# Fitting a helical minibinder to an Arm DNA-binding domain

A binder for this site on the Arm DNA-binding domain-containing protein from Flavobacteriaceae faces a mixed surface. Greasy side chains lie between a helix and neighboring strands, with lysines and polar groups around them. The chemical problem is to cover the hydrophobic part without depriving those charges of water or a partner.

Target sequence: MQTNSTFSVLFFTRKPRGKSKNHSVYARVTINGKCSEISLKRSVSLNNWDSHKGRALGNNEKARVLNLYLDRVYNKFLDCHKQLIEEGISL

Starting minibinder, 66 residues: VSRRAARRAFRRFFRVLIRRNRRSLSPRARRRVRRDERRLDRFFARGRSDEDIAEFLEDYIAPADR

Predicted complex (target, then binder):
């Protein structure tokens, strides 16, 4: 089993391009020191975002729905990387 | 790590994402997957921006959910 590949997914926000006050949520996928950033087409106000955890703040339905979605994205990307590793692909 | 190796790694990663459930798809959906695989290959050959790939992959990353 090769274990030399590194992999991480971090969620972060960027200022919107339009007039919206809500920030756009992105994922940063890092594989062996190289990254690609992907818009998740979701938004959140900056006051409702925990940049250290990469998750929405609060005990409200809006935060809960967003965080469930982020967990789903994380698991999907993790499974993709796991499949690449199991196939013995050099990354 | 060279730029070429990095682009190859992410091309393969996103290809896995696109193909996750293809065998359970309708014929129309399979044609879409094949088209999107060709788009992915062209994207990495031509050096398009990350924003272009995010829009093209949106339904594979996070389909609408209730």
């Amino acid at each position: 089993m090769q274990t030399n590949s590194t992999f991480s997914v971090l969620f972060f926000t960027r200022k919107p391009r339009g007039k919206s006050k809500n920030h756009s949520v992105y994922a940063r996928v890092t594989i062996n020191g190289k990254c690609s950033e992907i818009s998740l087409k979701r938004s959140v106000s900056l006051n409702n975002w925990d940049s250290h955890k990469g998750r929405a703040l609060g005990n409200n339905e809006k935060a809960r729905v967003l965080n469930l979605y982020l967990d789903r994205v994380y698991n999907k990307f993790l499974d993709c990387h796991k499949q690449l590793i199991e196939e013995g692909i050099s990354l | 790590v060279s730029r070429r190796a990095a682009r190859r790694a992410f091309r393969r990663f996103f290809r896995v994402l696109i193909r996750r459930n293809r065998r359970s798809l309708s014929p129309r959906a399979r044609r879409r997957v094949r088209r999107d695989e060709r788009r992915l290959d062209r994207f990495f050959a031509r050096g398009r921006s990350d924003e272009d790939i995010a829009e093209f992959l949106e339904d594979y990353i996070a389909p609408a959910d209730r």

All structures here were predicted, and every outcome was computed from them rather than measured. Each mutant was made from the working design, the best sequence up to that point, and compared with it. Substitutions always refer to the binder.

## The flanks of the interface

The first mutant, V1L with E58G, was expected to be a weaker binder. The binder's terminal Val1 had grazed target Asn32, while Glu58 in helix 3 had rested against target Lys41. The mutant could not be placed reliably on the target, so its contacts offered no explanation.

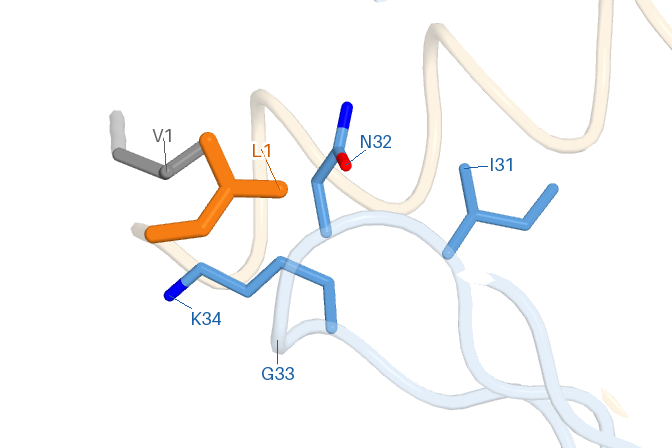
V1L overlaid on the earlier pose, with the old side chain gray, the new one orange, and target Ile31, Asn32, Gly33 and Lys34 blue. In every panel, a dashed line is a polar contact in that particular model; the discussion ignores those that don't recur across predictions.

Predicted affinity also decreased with V1M and E51F. Met1 lost the light touch on target Asn32, and position 51 in helix 3 had no consistent partner as either residue. Binder Arg19 gained a salt bridge to target Glu87, but binder Leu17 and Ala54 left target Cys80 and Ile38, respectively. The added aromatic ring apparently found nothing on the target to cover.

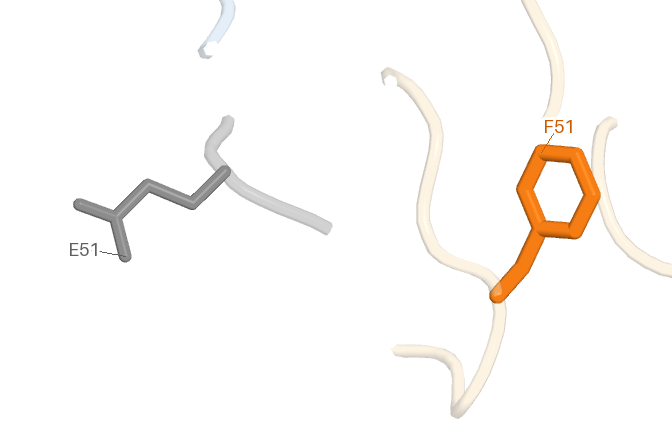
E51F, with the old binder overlaid on the new pose and no target residue near enough to draw.

A6W with R20W was predicted to be severely damaging. Ala6 in binder helix 1 had sat against target Lys34, and Arg20, in the following loop, against target Lys76. No dependable binding arrangement emerged. Tryptophan may have been too bulky at either site or both.

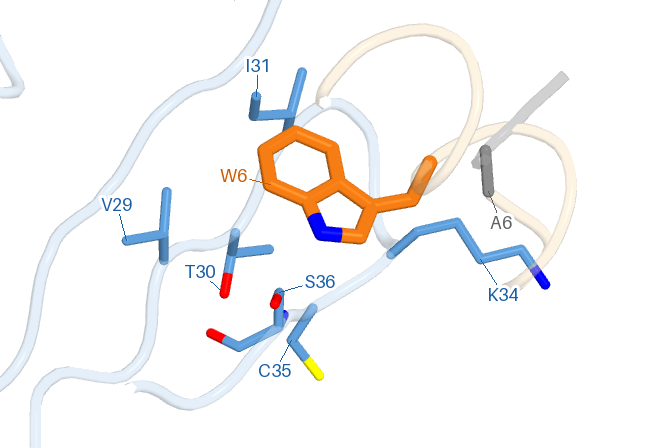
A6W overlaid on the earlier pose, beside target Val29, Thr30, Ile31, Lys34, Cys35 and Ser36.

## The connecting loop and helix 2

With R22Y and F43M, predicted affinity increased. Neither loop position 22 nor helix 2 position 43 made lasting contact with the target, before or after. Binder Ile61 did gain a hydrophobic contact with target Ile38, which suggested an indirect effect on how the helices settled. Both substitutions entered the working design.

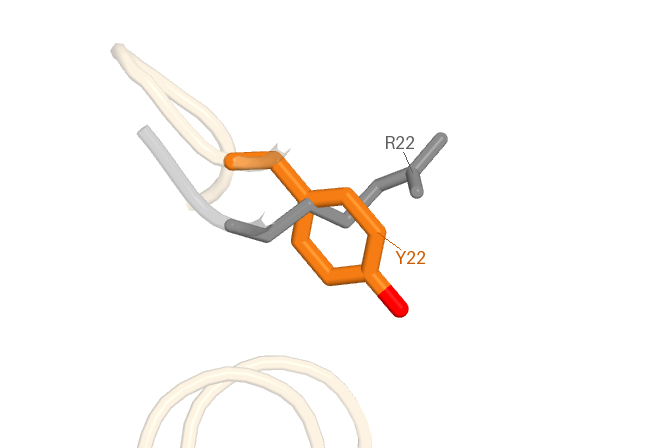
R22Y, with no target residue near enough to draw.

## Where helices 1 and 3 meet the target

F10M with L17I, both in helix 1, was predicted to be tolerated, with little change, and was not kept. Binder Phe10 had covered target Val29, Ile31, Lys34, Cys35 and Ser36, and methionine reached all but Val29. Binder Ile17 retained leucine's contact with target Cys80 while trading Lys76 for Phe77. Both replacements were hydrophobic and plausibly covered much the same ground.

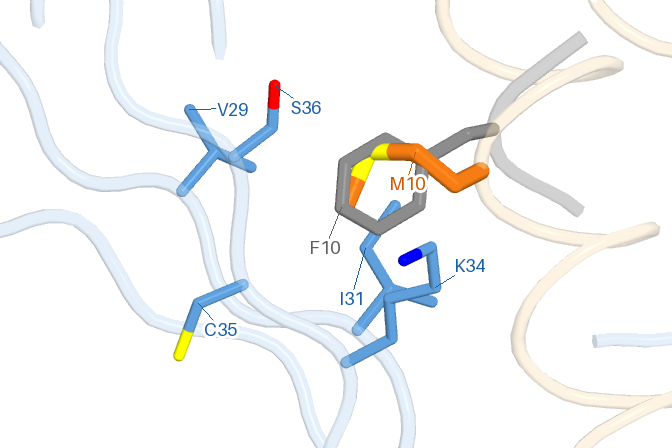
F10M beside target Val29, Ile31, Lys34, Cys35 and Ser36.

The mutant carrying A9G and P63G was expected to be a stronger binder and became the working design. In helix 1, Ala9 had leaned on target Leu91, whereas Gly9 only brushed it and Ile31. In helix 3, Pro63 had skimmed target Arg42, Tyr69 and Lys76, but Gly63 formed a backbone hydrogen bond to that lysine. Removing proline's rigid ring may have let the backbone turn toward it, although neither substitution was tested alone.

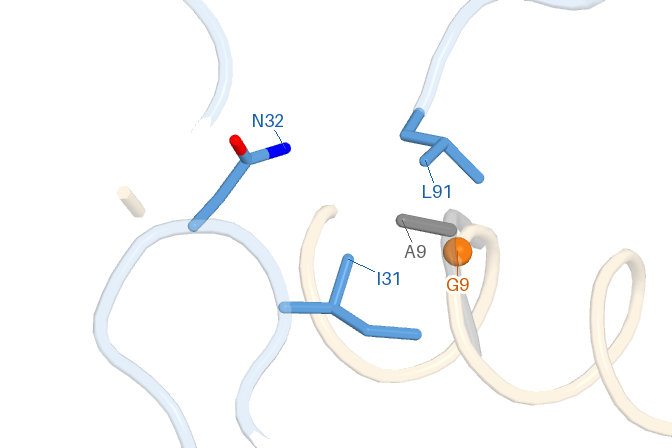
A9G beside target Ile31, Asn32 and Leu91.

Combining G9R with E58A sharply decreased predicted affinity. Binder Gly9 had lain near target Ile31 and Leu91, and Glu58 against target Lys41. The mutant had no trustworthy placement. A long, charged arginine might fit poorly beside those hydrophobic residues, but this pair alone could not assign the blame.

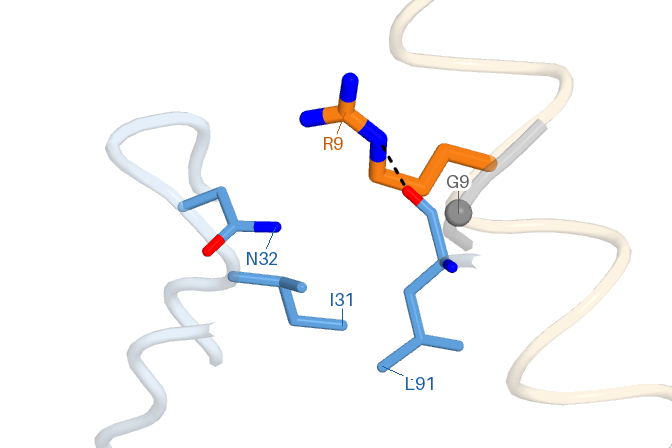
G9R beside target Ile31, Asn32 and Leu91.

On its own, F14V in helix 1 was predicted to be damaging. Phe14 had reached target Ile38, while valine held no stable contact. Binder Phe10, a helical turn away, also lost target Val29, Lys34 and Cys35. The large ring probably both spanned the gap to the strand and supported its neighbor.

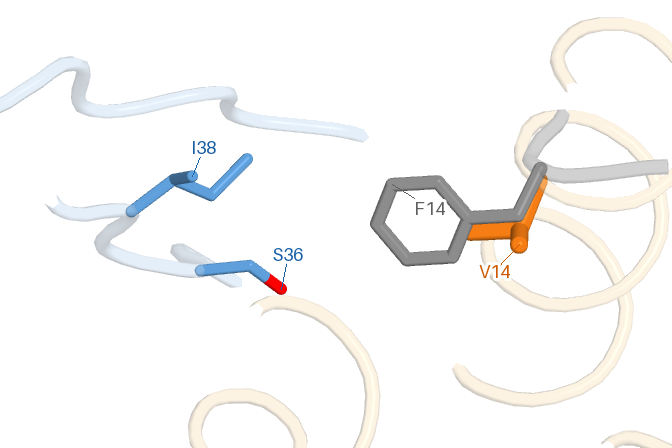
F14V beside target Ser36 and Ile38.

I61L, in helix 3, gave a mutant expected to bind more weakly. Leucine preserved the contact with target Phe77 and the backbone hydrogen bond to target Lys76, but no longer touched target Ile38. Because leucine and isoleucine are isomers that branch at different carbons, side-chain shape seemed to matter here beyond simple greasiness.

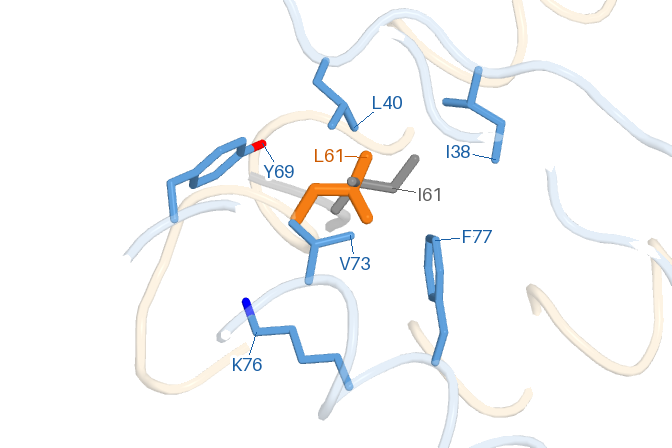
I61L among target Ile38, Leu40, Tyr69, Val73, Lys76 and Phe77.

F10Q left predicted affinity about the same, and the working design kept phenylalanine. Glutamine gave up much of the ring's broad contact with the target strands, but stayed against target Lys34 and hydrogen-bonded to target Ser36. Binder Gly63 also lost its bond to target Lys76. The new polar interaction may have offset these losses, as this patch offered a hydroxyl alongside its hydrocarbons.

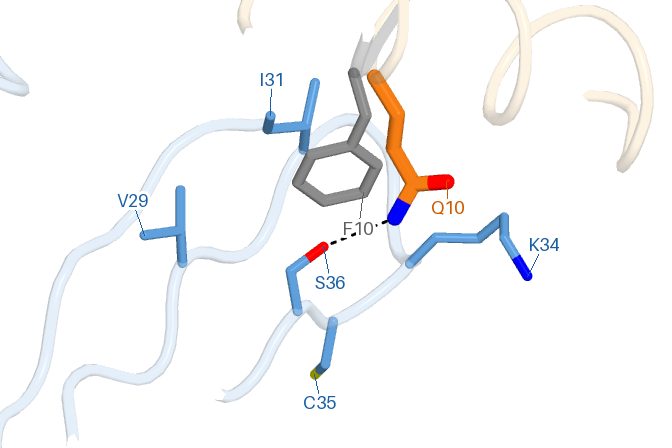
F10Q beside target Val29, Ile31, Lys34, Cys35 and Ser36.

E58A alone was predicted to be advantageous and was carried forward. Where Glu58 had lain against target Lys41, Ala58 settled on target Ser39, and binder Asp59 formed a salt bridge with the lysine. Binder Leu57 took over contact with target Ile38 from Ala54 and Ile61. A small, helix-friendly side chain appeared to let helix 3 reseat itself. The result also implicated G9R in the earlier pair, which had been made from the same working design.

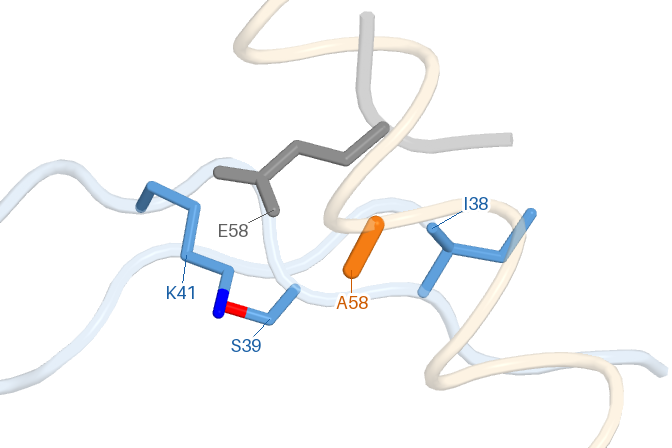
E58A beside target Ile38, Ser39 and Lys41.

## The chain ends and the rim of the site

Predicted affinity decreased with V1M and D65E. Met1 lost valine's contact with target Asn32. Near the end of helix 3, Asp65 had formed salt bridges with target Arg72 and Lys76, and the longer glutamate kept only the latter. Binder Asp59 also lost its bridge to target Lys41. Either substitution could have been responsible.

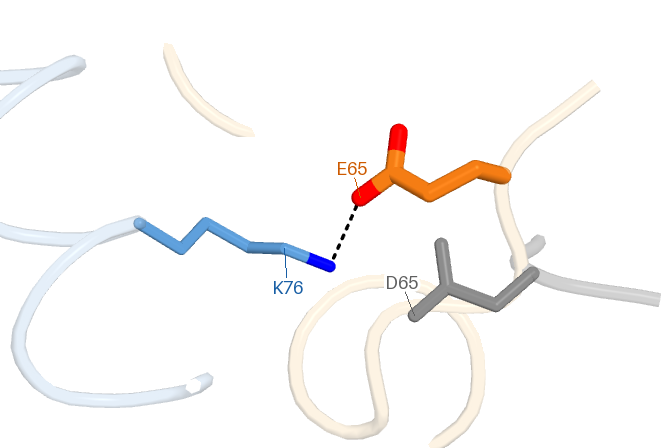
D65E near target Lys76, with the old binder overlaid on the new pose.

R12Y with R66E was expected to make a much weaker binder. Arg12 in helix 1 had lain along target Ile89 and hydrogen-bonded to the backbone of target Ser90, while terminal Arg66 had no regular partner. The mutant's position on the target was uncertain. Losing Arg12's combination of flexible reach and hydrogen bonding was one plausible cause, though the charge reversal at position 66 could have contributed.

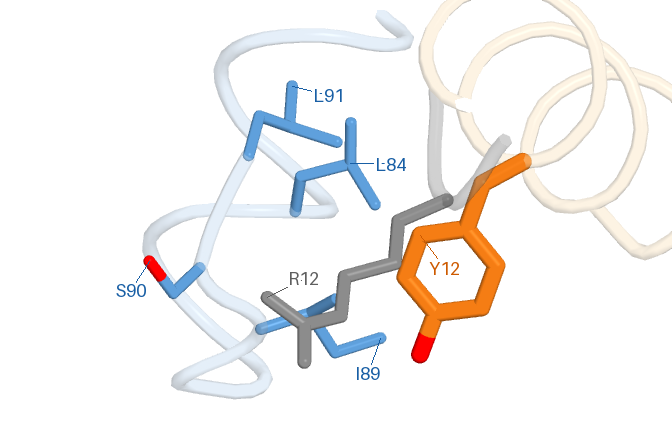
R12Y beside target Leu84, Ile89, Ser90 and Leu91.

Together, R20L and L57I increased predicted affinity and joined the working design. Binder Arg20 had made a salt bridge with target Asp79, but also held its positive charge close to target Lys76. Leucine nestled against target Lys76, Asp79 and Cys80, plausibly relieving repulsion while extending the hydrophobic cover. In helix 3, Ile57 touched target Ile38 as leucine had. The separate contributions remained unknown.

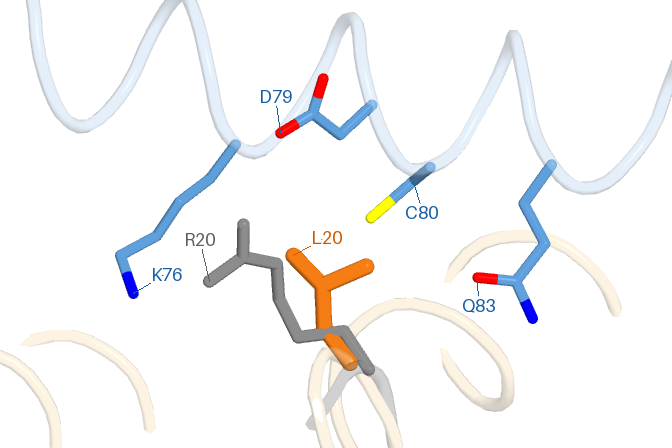
R20L beside target Lys76, Asp79, Cys80 and Gln83.

F10M paired with N21M was predicted to be strongly damaging. Met10 again kept the ring's contacts except target Val29. In the binder loop, Asn21 had lacked a steady partner, but Met21 reached target Lys76 while binder Leu20 lost it. Binder Arg7 also approached the like charge of target Lys34. The earlier tolerance of F10M cast suspicion on N21M, although both the background and the accompanying substitution differed.

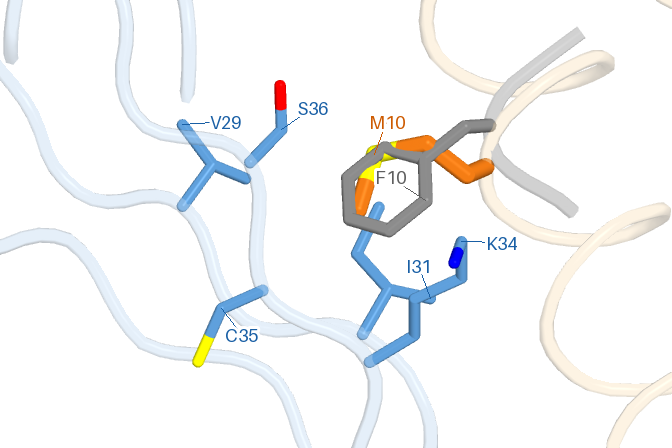
F10M with target Val29, Ile31, Lys34, Cys35 and Ser36 around it.

The L25D and D65E mutant was expected to be a weaker binder. Loop position 25 did not engage the target in either form. Binder Asp65 had touched target Tyr69 and paired with target Lys76, and glutamate maintained neither interaction. This again suggested that the acid's length mattered, without excluding an indirect effect of L25D.

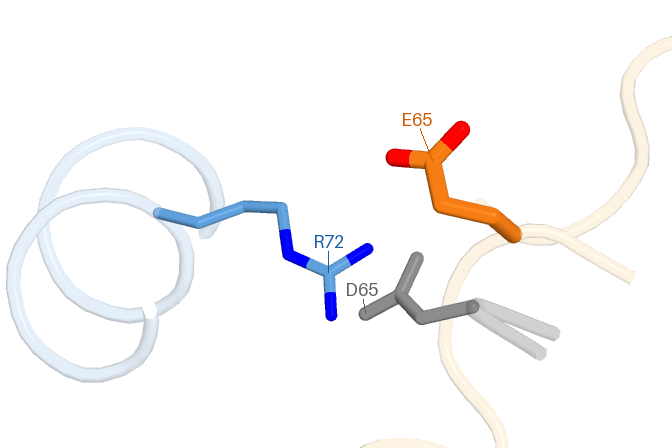
D65E near target Arg72, with the old binder overlaid on the new pose.

## The whole interface

The best design overall carried A9G, R20L, R22Y, F43M, L57I, E58A and P63G. It had a confidently modelled interface and was expected to bind far more strongly than the start.

Final sequence: VSRRAARRGFRRFFRVLIRLNYRSLSPRARRRVRRDERRLDRMFARGRSDEDIAEFIADYIAGADR

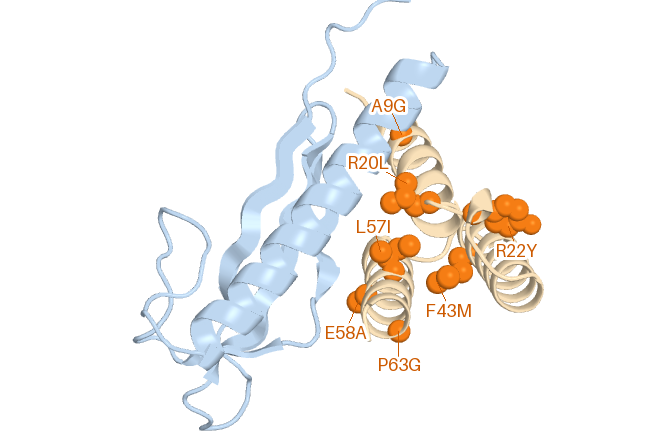
The final complex, with the target pale blue, the binder pale orange, and side chains that differ from the start as orange spheres.

The predictions favored a hydrophobic face on binder helix 1. Phe13 spanned the target's strands and helix, Val16 and Leu17 gathered around target Cys80, and Phe14 reached target Ile38 where valine fell short. Phe13 and Val16 were never varied, so their roles rested on contacts alone. Position 10 was more forgiving, accepting either an aromatic ring or a hydrogen-bonding glutamine.

On binder helix 3, the predictions favored a small alanine at 58 and isoleucine over leucine at 61, with Ile57 against target Ile38, and Asp59 and Asp65 paired with target Lys41 and Lys76. Paired substitutions gave more tentative support to binder Val1, Arg12, Leu20 and Gly63.

The clearest things to avoid in the binder were arginine at 9, valine at 14 and leucine at 61. With less certainty, the predictions also argued against tryptophan at 6 or 20, methionine at 21, and lengthening the acid at 65.